# Mutating a nanobody against archaeoflavoprotein AfpA

The starting design is a nanobody that rests its CDR2 and CDR3 loops on archaeoflavoprotein AfpA from a Candidatus Helarchaeota archaeon (the sequence may be a single domain). All structures and outcomes here come from computation, and none has been measured.

Target: MVKKLLWGITGSGDHIEEIVDLIIKIQNDFELKITVILSKNGELILKFYKMLKKLRDNLKDVKVEKGPNSPFIVGKMQTGYFDYIVISPVSGNTVAKITYGIADSLISNGVAQALKGAQKVYIFPTDQERPDTTTVLPSGKTFVLKNRRIDLENIEQLRQMEDVIILKNYEDIYNVIKNTI

Starting nanobody: QVQLQESGGGLVQAGGSLRLSCAASGGTISRYVMGWFRQAPGKEREFVAASIWAIDYTYYADSVRGRFTISRDNAKNTVYLEMNSLKPEDTAVYYCAAVKPRGRPINEAENFDFWGQGTQVTVSS

The two are predicted to dock like this:
Amino acid sequence: MVKKLLWGITGSGDHIEEIVDLIIKIQNDFELKITVILSKNGELILKFYKMLKKLRDNLKDVKVEKGPNSPFIVGKMQTGYFDYIVISPVSGNTVAKITYGIADSLISNGVAQALKGAQKVYIFPTDQERPDTTTVLPSGKTFVLKNRRIDLENIEQLRQMEDVIILKNYEDIYNVIKNTI
Amino acid sequence: QVQLQESGGGLVQAGGSLRLSCAASGGTISRYVMGWFRQAPGKEREFVAASIWAIDYTYYADSVRGRFTISRDNAKNTVYLEMNSLKPEDTAVYYCAAVKPRGRPINEAENFDFWGQGTQVTVSS
Repeated sequence: MVKKLLWGITGSGDHIEEIVDLIIKIQNDFELKITVILSKNGELILKFYKMLKKLRDNLKDVKVEKGPNSPFIVGKMQTGYFDYIVISPVSGNTVAKITYGIADSLISNGVAQALKGAQKVYIFPTDQERPDTTTVLPSGKTFVLKNRRIDLENIEQLRQMEDVIILKNYEDIYNVIKNTI
Repeated sequence: QVQLQESGGGLVQAGGSLRLSCAASGGTISRYVMGWFRQAPGKEREFVAASIWAIDYTYYADSVRGRFTISRDNAKNTVYLEMNSLKPEDTAVYYCAAVKPRGRPINEAENFDFWGQGTQVTVSS
């Protein structure tokens, strides 16, 4: 039987063009039935980078979030219908939701139910690549932006979860599939 | 192991207000997802609200959104459920619950490890 891959796209612009190209390359290189799901912000980011048309022209099954249970995908994520579940890119906000089991969006609910079902989930968080930054206020006072500290802490907590695999680079999923298909 | 003790239940008239408290011991509530669930006679335990200190997040069942407020006092290691505009259908035993985060849905009772004994809320017509 042809193996099935779910790919979730959230609202991060980092590597979004390369990730779209990677999904298409994976489809071309492997015998997979690929379903792409877009969070609301994922769709917006794809439109902003002018990549949504390319995605839809090359992938037959692209679904956009209408709610935490719509379109129907979450039960499939929970029950092992997909041989691969990949969420890439993942914004810091979505990492937080996944970490804490907040099931109020399609992707966050889908991942929460997949983990309840002991299904493996591959996650590429874009915030893991951003260093702390120093900023200067108009007053001349400096401080270090710690916006990403909570994001890094959430990623580390998520990495410790049994069925979660954090991808260090967006490309890593290609080799995972190549070595396991 | 965290232990949970609810208080503040009672009889109240429809349209009234009530505040439930959940005192925790043996663990620090800021390290847990803290939740409120309720069970009416003959029904399954249903989700009411959850609070996650680490990310300053609150989450509510649709049936209570806008009427109930979950809050906490970390110094007292206590979680609260402030219930306003109470209706007879809010009548239930209310339970405080806790779980260390593991990515499972926080709106499902089976994903919580630690429970209080419950406190009765009765809303009369």

Numbering runs sequentially along each chain, without an antibody scheme. In CDR2, Ile52 and Ile55 lie against target Tyr100, while Tyr57 and Tyr59 meet target Asp104. In CDR3, Pro101 also touches target Tyr100, the Ile106 backbone hydrogen-bonds to target Gly101, and Glu108 and Glu110 form salt bridges with target Lys116.

Each trial mutates the best design so far, called the parent sequence.

## Arg31Leu/Val99Ile

What does Arg31Leu/Val99Ile, in CDR1 and CDR3, do? It is predicted to be beneficial and is carried forward. Neither position holds a steady target contact before or after, so contacts do not explain the gain.

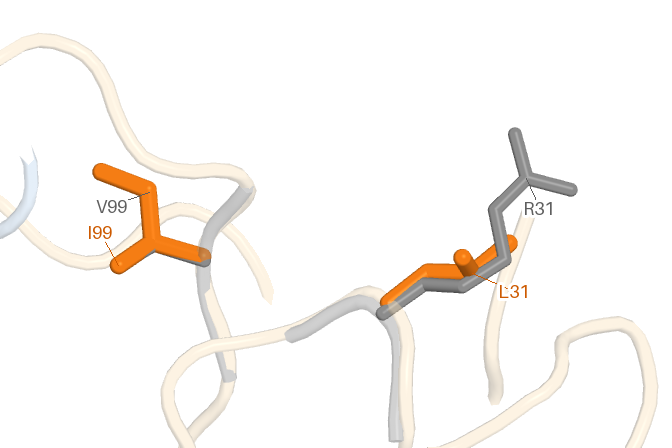
Arg31Leu/Val99Ile has no target residue near enough to draw; close-ups show old side chains in gray, new ones in orange and target residues in blue. Only one of the repeated predictions is pictured each time, with dashes for its possible hydrogen bonds; the discussion ignores those that don't recur across predictions.

## Pro101Ile

How does Pro101Ile fare in CDR3? Predicted affinity is much lower. Isoleucine touches target Tyr100 just as proline does, so the cost may lie in losing the ring that restrains the loop's backbone.

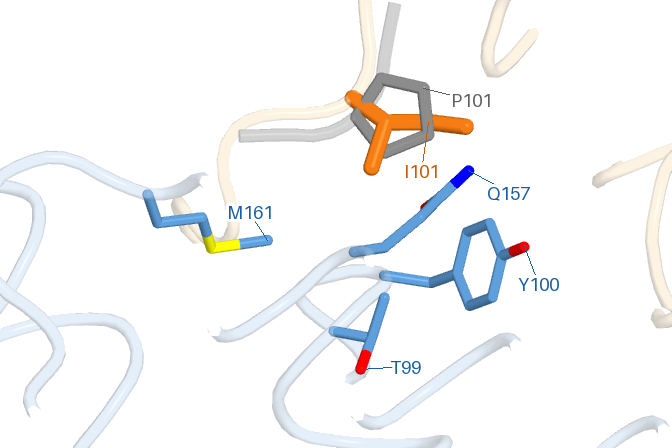
Pro101Ile with target Thr99, Tyr100, Gln157 and Met161.

## Ile52Met

What follows from Ile52Met in CDR2? The calculation strongly disfavors it. Isoleucine nestles against target Tyr100 and Ile102, whereas the variant cannot be placed reliably. A longer, more flexible chain may fit this spot poorly.

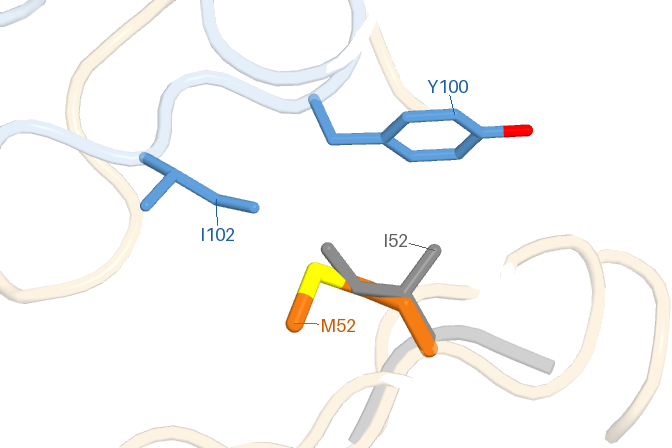
Ile52Met with target Tyr100 and Ile102.

## Ile106Leu/Glu108Ser

And Ile106Leu/Glu108Ser in CDR3? The pair is predicted to be highly deleterious, with no dependable binding geometry. In the parent sequence, Ile106 lies on target Gly101 and Ile102, while Glu108 bonds to target Gln113 and Lys116. Altered branching or lost charge could be responsible.

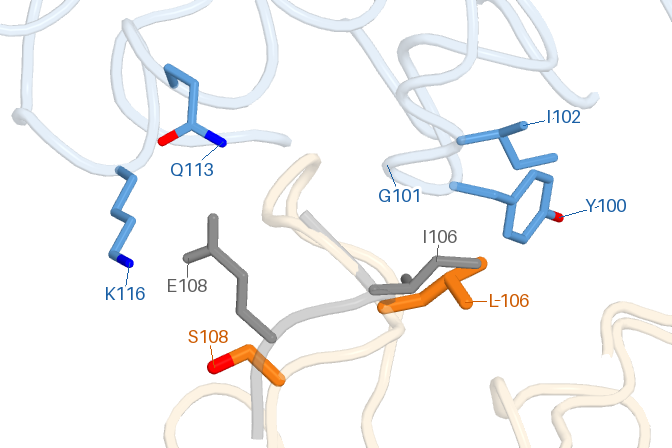
Ile106Leu/Glu108Ser with target Tyr100, Gly101, Ile102, Gln113 and Lys116.

## Ala54Met/Pro101Val

Where does Ala54Met/Pro101Val lead? Predicted affinity is lower. In CDR2, methionine presses on target Tyr100, which alanine only grazes, and Val101 adds contact with target Thr99. The extra contact brings no net gain, perhaps because proline is missing.

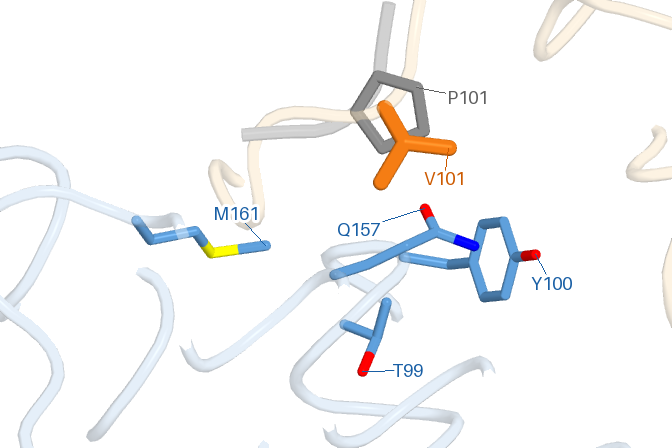
Pro101Val with target Thr99, Tyr100, Gln157 and Met161.

## Tyr59Leu/Glu108Ile

What happens with Tyr59Leu/Glu108Ile? The calculation weighs heavily against it and leaves the pose uncertain. Aliphatic side chains replace a ring lying on target Asp104 and a carboxylate paired with target Lys116. Either may be a poor match for these charged neighbors.

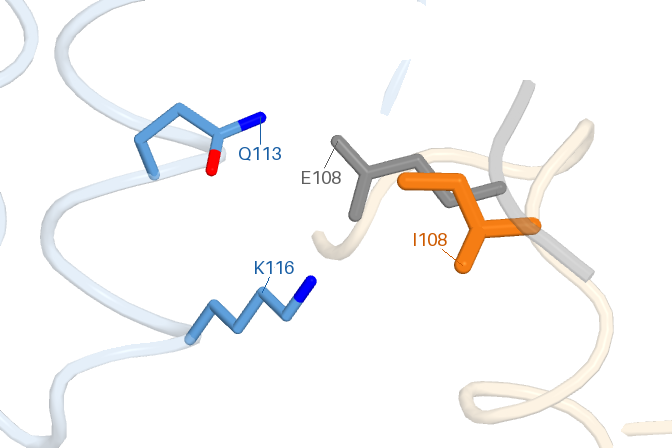
Glu108Ile with target Gln113 and Lys116.

## Ile52Val/Tyr57Arg

How does CDR2 respond to Ile52Val/Tyr57Arg? The pair is predicted to be deleterious. Val52 keeps target Tyr100 but loses target Ile102. Arg57 hydrogen-bonds to target Asn93, giving up tyrosine's contact with Ile102 and its bond to target Asp104. This trial alone cannot separate the two effects.

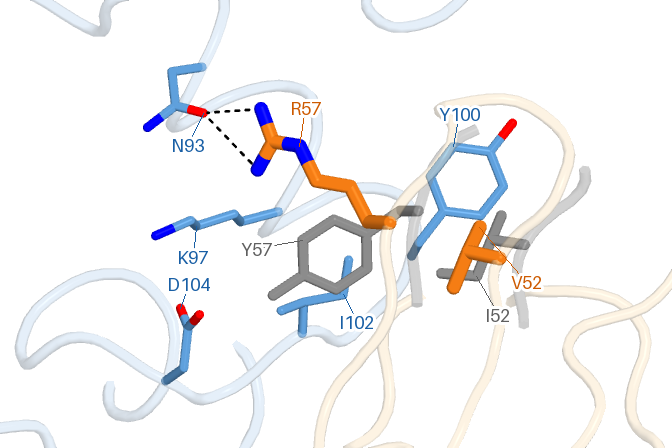
Ile52Val/Tyr57Arg with target Asn93, Lys97, Tyr100, Ile102 and Asp104.

## Arg102Asn

What about Arg102Asn in CDR3? Predicted affinity is higher, and the mutation joins the parent sequence. Both residues merely brush target Thr99 and Met161, so the contacts offer no explanation.

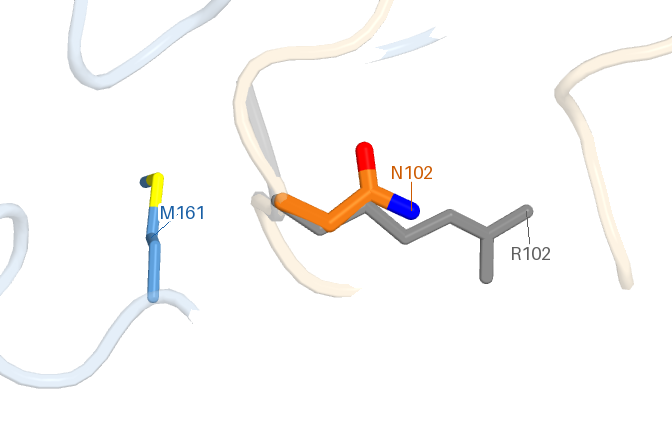
Arg102Asn with target Met161.

## Pro101Leu/Glu108Ser

What comes of Pro101Leu/Glu108Ser? It is strongly disfavored by the calculation, and no reliable pose emerges. The binder gives up both the proline against target Tyr100 and the charge facing target Lys116. Serine is probably too short to replace glutamate's bonds, but losing proline could suffice.

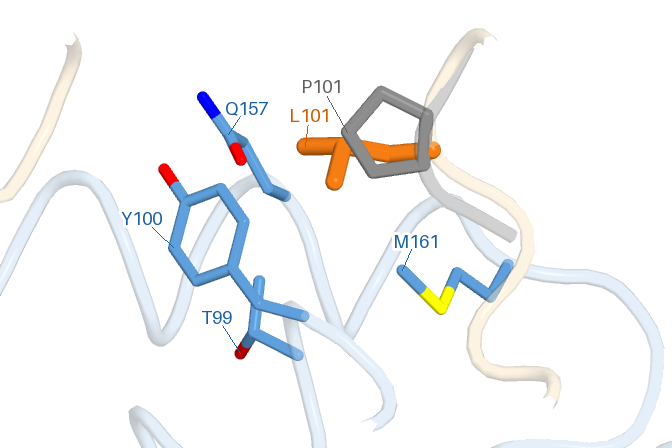
Pro101Leu with target Thr99, Tyr100, Gln157 and Met161.

## Arg104Lys/Glu108Tyr

How is Arg104Lys/Glu108Tyr judged? Predicted affinity falls sharply, and the binder's placement becomes doubtful. Both original CDR3 residues meet target Lys116. Lysine preserves arginine's charge, while tyrosine cannot form glutamate's salt bridge, making position 108 the likelier, though unproven, cause.

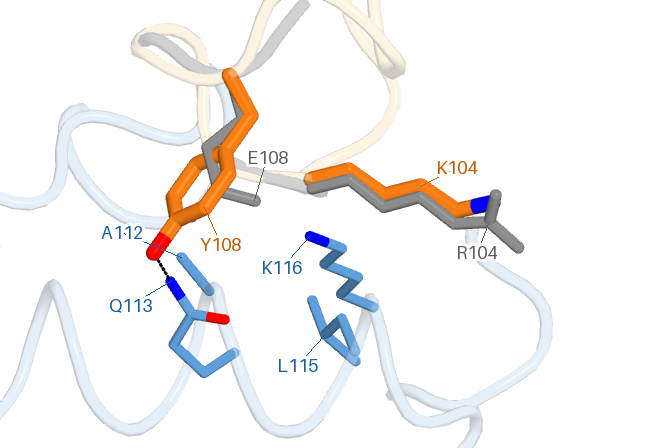
Arg104Lys/Glu108Tyr with target Ala112, Gln113, Leu115 and Lys116.

## Tyr59Val/Pro101Ile

What is the effect of Tyr59Val/Pro101Ile? It is predicted to be very deleterious. Ile101 touches target Thr99 as well as Tyr100, and binder Gly103 gains a backbone hydrogen bond to that threonine. However, Val59 loses tyrosine's contact with target Asp104, binder Tyr57 loses its bond to the same residue, and binder Ile55 leaves target Ile150. Pro101Ile is costly alone, so valine's share is unclear.

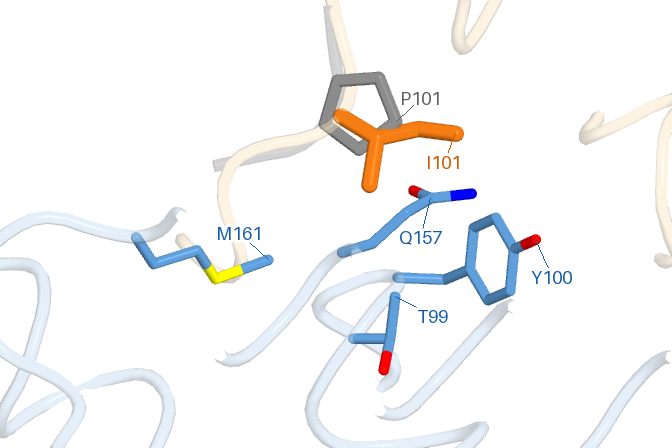
Pro101Ile with target Thr99, Tyr100, Gln157 and Met161.

## Pro105Lys/Glu108Asp

And Pro105Lys/Glu108Asp in CDR3? Predicted affinity is far lower, with the pose unresolved. Pro105 sits against target Ala112 and Lys116, where another lysine could be repelled. Aspartate keeps glutamate's charge but may fall short of target Gln113 and Lys116.

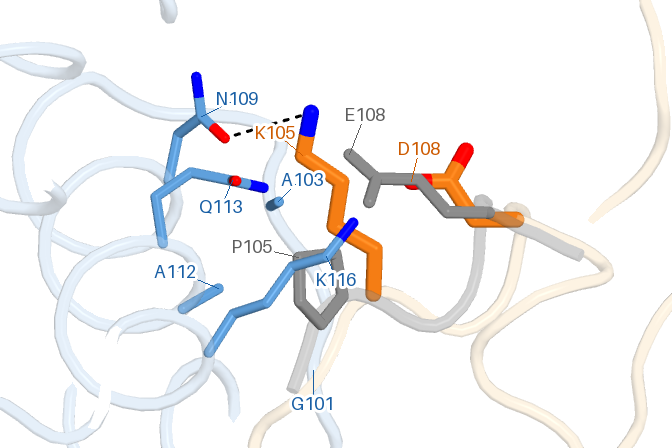
Pro105Lys/Glu108Asp with target Gly101, Ala103, Asn109, Ala112, Gln113 and Lys116.

## Ile106Thr

What does Ile106Thr do? The calculation disfavors it strongly and finds no trustworthy pose. Isoleucine covers target Gly101 and bonds to it backbone to backbone. Threonine is also branched but smaller and polar, suggesting that this backbone pairing depends on a well-fitted hydrophobic side chain.

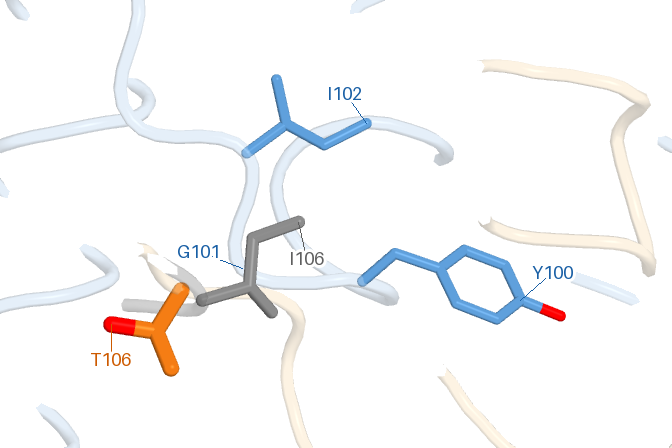
Ile106Thr, laid onto the earlier design's pose, with target Tyr100, Gly101 and Ile102.

## Ile52Val/Arg104Trp

How does Ile52Val/Arg104Trp fare? It is favored by the calculation and becomes the parent sequence. Trp104 keeps arginine's contact with target Lys116 and adds target Leu115, plausibly because a broad, uncharged ring suits both the leucine and the lysine's hydrocarbon stem. Val52 again keeps target Tyr100 and loses Ile102.

Elsewhere, binder Ile55 gains target Ala96, binder Tyr57 gains target Lys97, and binder Tyr59 hydrogen-bonds to the backbone of target Ala103. Neither mutation can be credited alone, but valine is evidently tolerated here, which casts suspicion on Tyr57Arg in the earlier pairing.

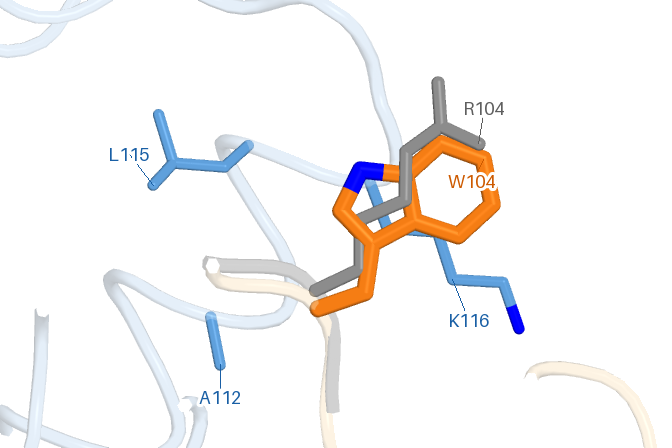
Arg104Trp with target Ala112, Leu115 and Lys116.

## Tyr59Trp/Pro101Phe

What follows from Tyr59Trp/Pro101Phe? Predicted affinity drops. Trp59 still covers target Ile102, Ala103 and Asp104 but lacks tyrosine's hydrogen bond to Ala103. Phe101 retains target Tyr100 and adds Gln157. Either the lost bond or the lost proline could outweigh that addition.

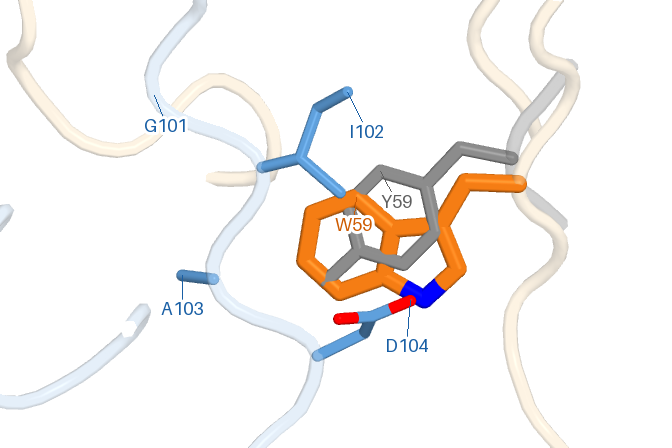
Tyr59Trp with target Gly101, Ile102, Ala103 and Asp104.

## Tyr57Gln

What happens with Tyr57Gln? It is predicted to be deleterious. Tyrosine lies against target Lys97 and Ile102 and hydrogen-bonds to Asp104, whereas glutamine holds no lasting contact. Binder Tyr59 also loses its bond to target Ala103, suggesting that the two tyrosines support each other.

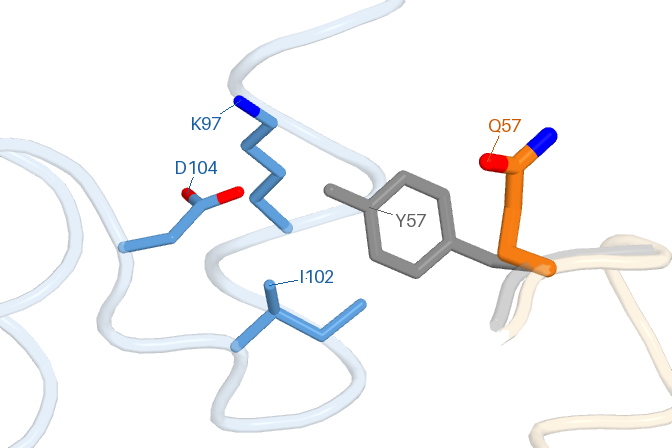
Tyr57Gln with target Lys97, Ile102 and Asp104.

## Gly103Phe/Ile106Val

Where does Gly103Phe/Ile106Val lead? Predicted affinity is much lower. Glycine only skims the target, while phenylalanine presses on target Thr99, Gln157, Leu158 and Met161. Val106 keeps the backbone bond to target Gly101 but loses Ile102, and binder Trp104 leaves target Leu115. The bulky ring may displace CDR3, or valine may be too small.

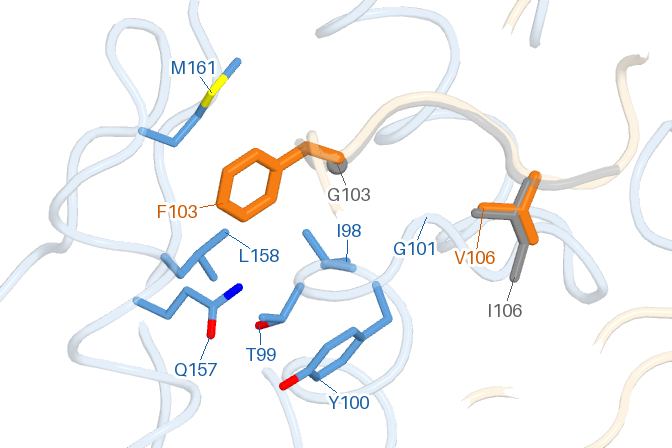
Gly103Phe/Ile106Val with target Ile98, Thr99, Tyr100, Gly101, Gln157, Leu158 and Met161.

## The resulting design

The best design carries Arg31Leu/Ile52Val/Val99Ile/Arg102Asn/Arg104Trp. Its predicted affinity is far higher than that of the starting design, and its interface is modelled with confidence.

Final nanobody: QVQLQESGGGLVQAGGSLRLSCAASGGTISLYVMGWFRQAPGKEREFVAASVWAIDYTYYADSVRGRFTISRDNAKNTVYLEMNSLKPEDTAVYYCAAIKPNGWPINEAENFDFWGQGTQVTVSS

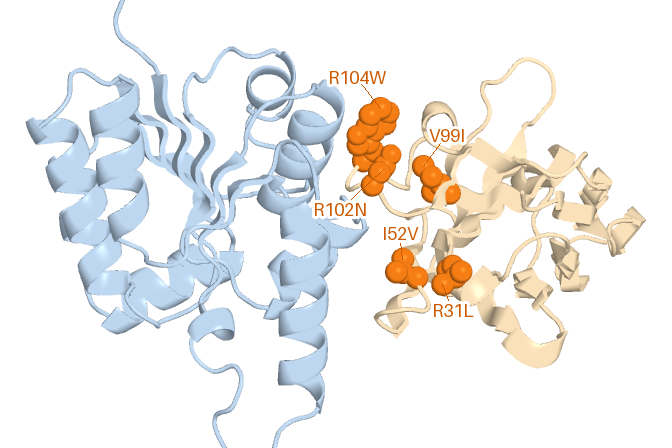
The whole final complex, with the target in pale blue, the binder in pale orange and side chains that differ from the start as orange spheres.

## What this target wants

Around target Tyr100, the predictions favor compact nonpolar binder residues: valine or isoleucine at 52, Ile55 and Pro101. Along the target loop from Gly101 to Asp104, they favor binder Tyr57 and Tyr59, which combine ring packing with hydrogen bonds, and Ile106, which adds hydrophobic cover to a backbone pairing.

On the target helix bearing Leu115 and Lys116, the favored arrangement has binder Trp104 and Pro105 for packing, Glu108 and Glu110 for salt bridges, and Asn111 for a hydrogen bond. Every variant lacking Glu108 fares much worse in the calculation, although each carries a second mutation.

The predictions argue against replacing binder Pro101 or either of these tyrosines, against methionine at 52, and against threonine at 106. Bulk at 103 is also suspect, and extra contact seems to be worth little when it costs the loop shape or bonds already in place.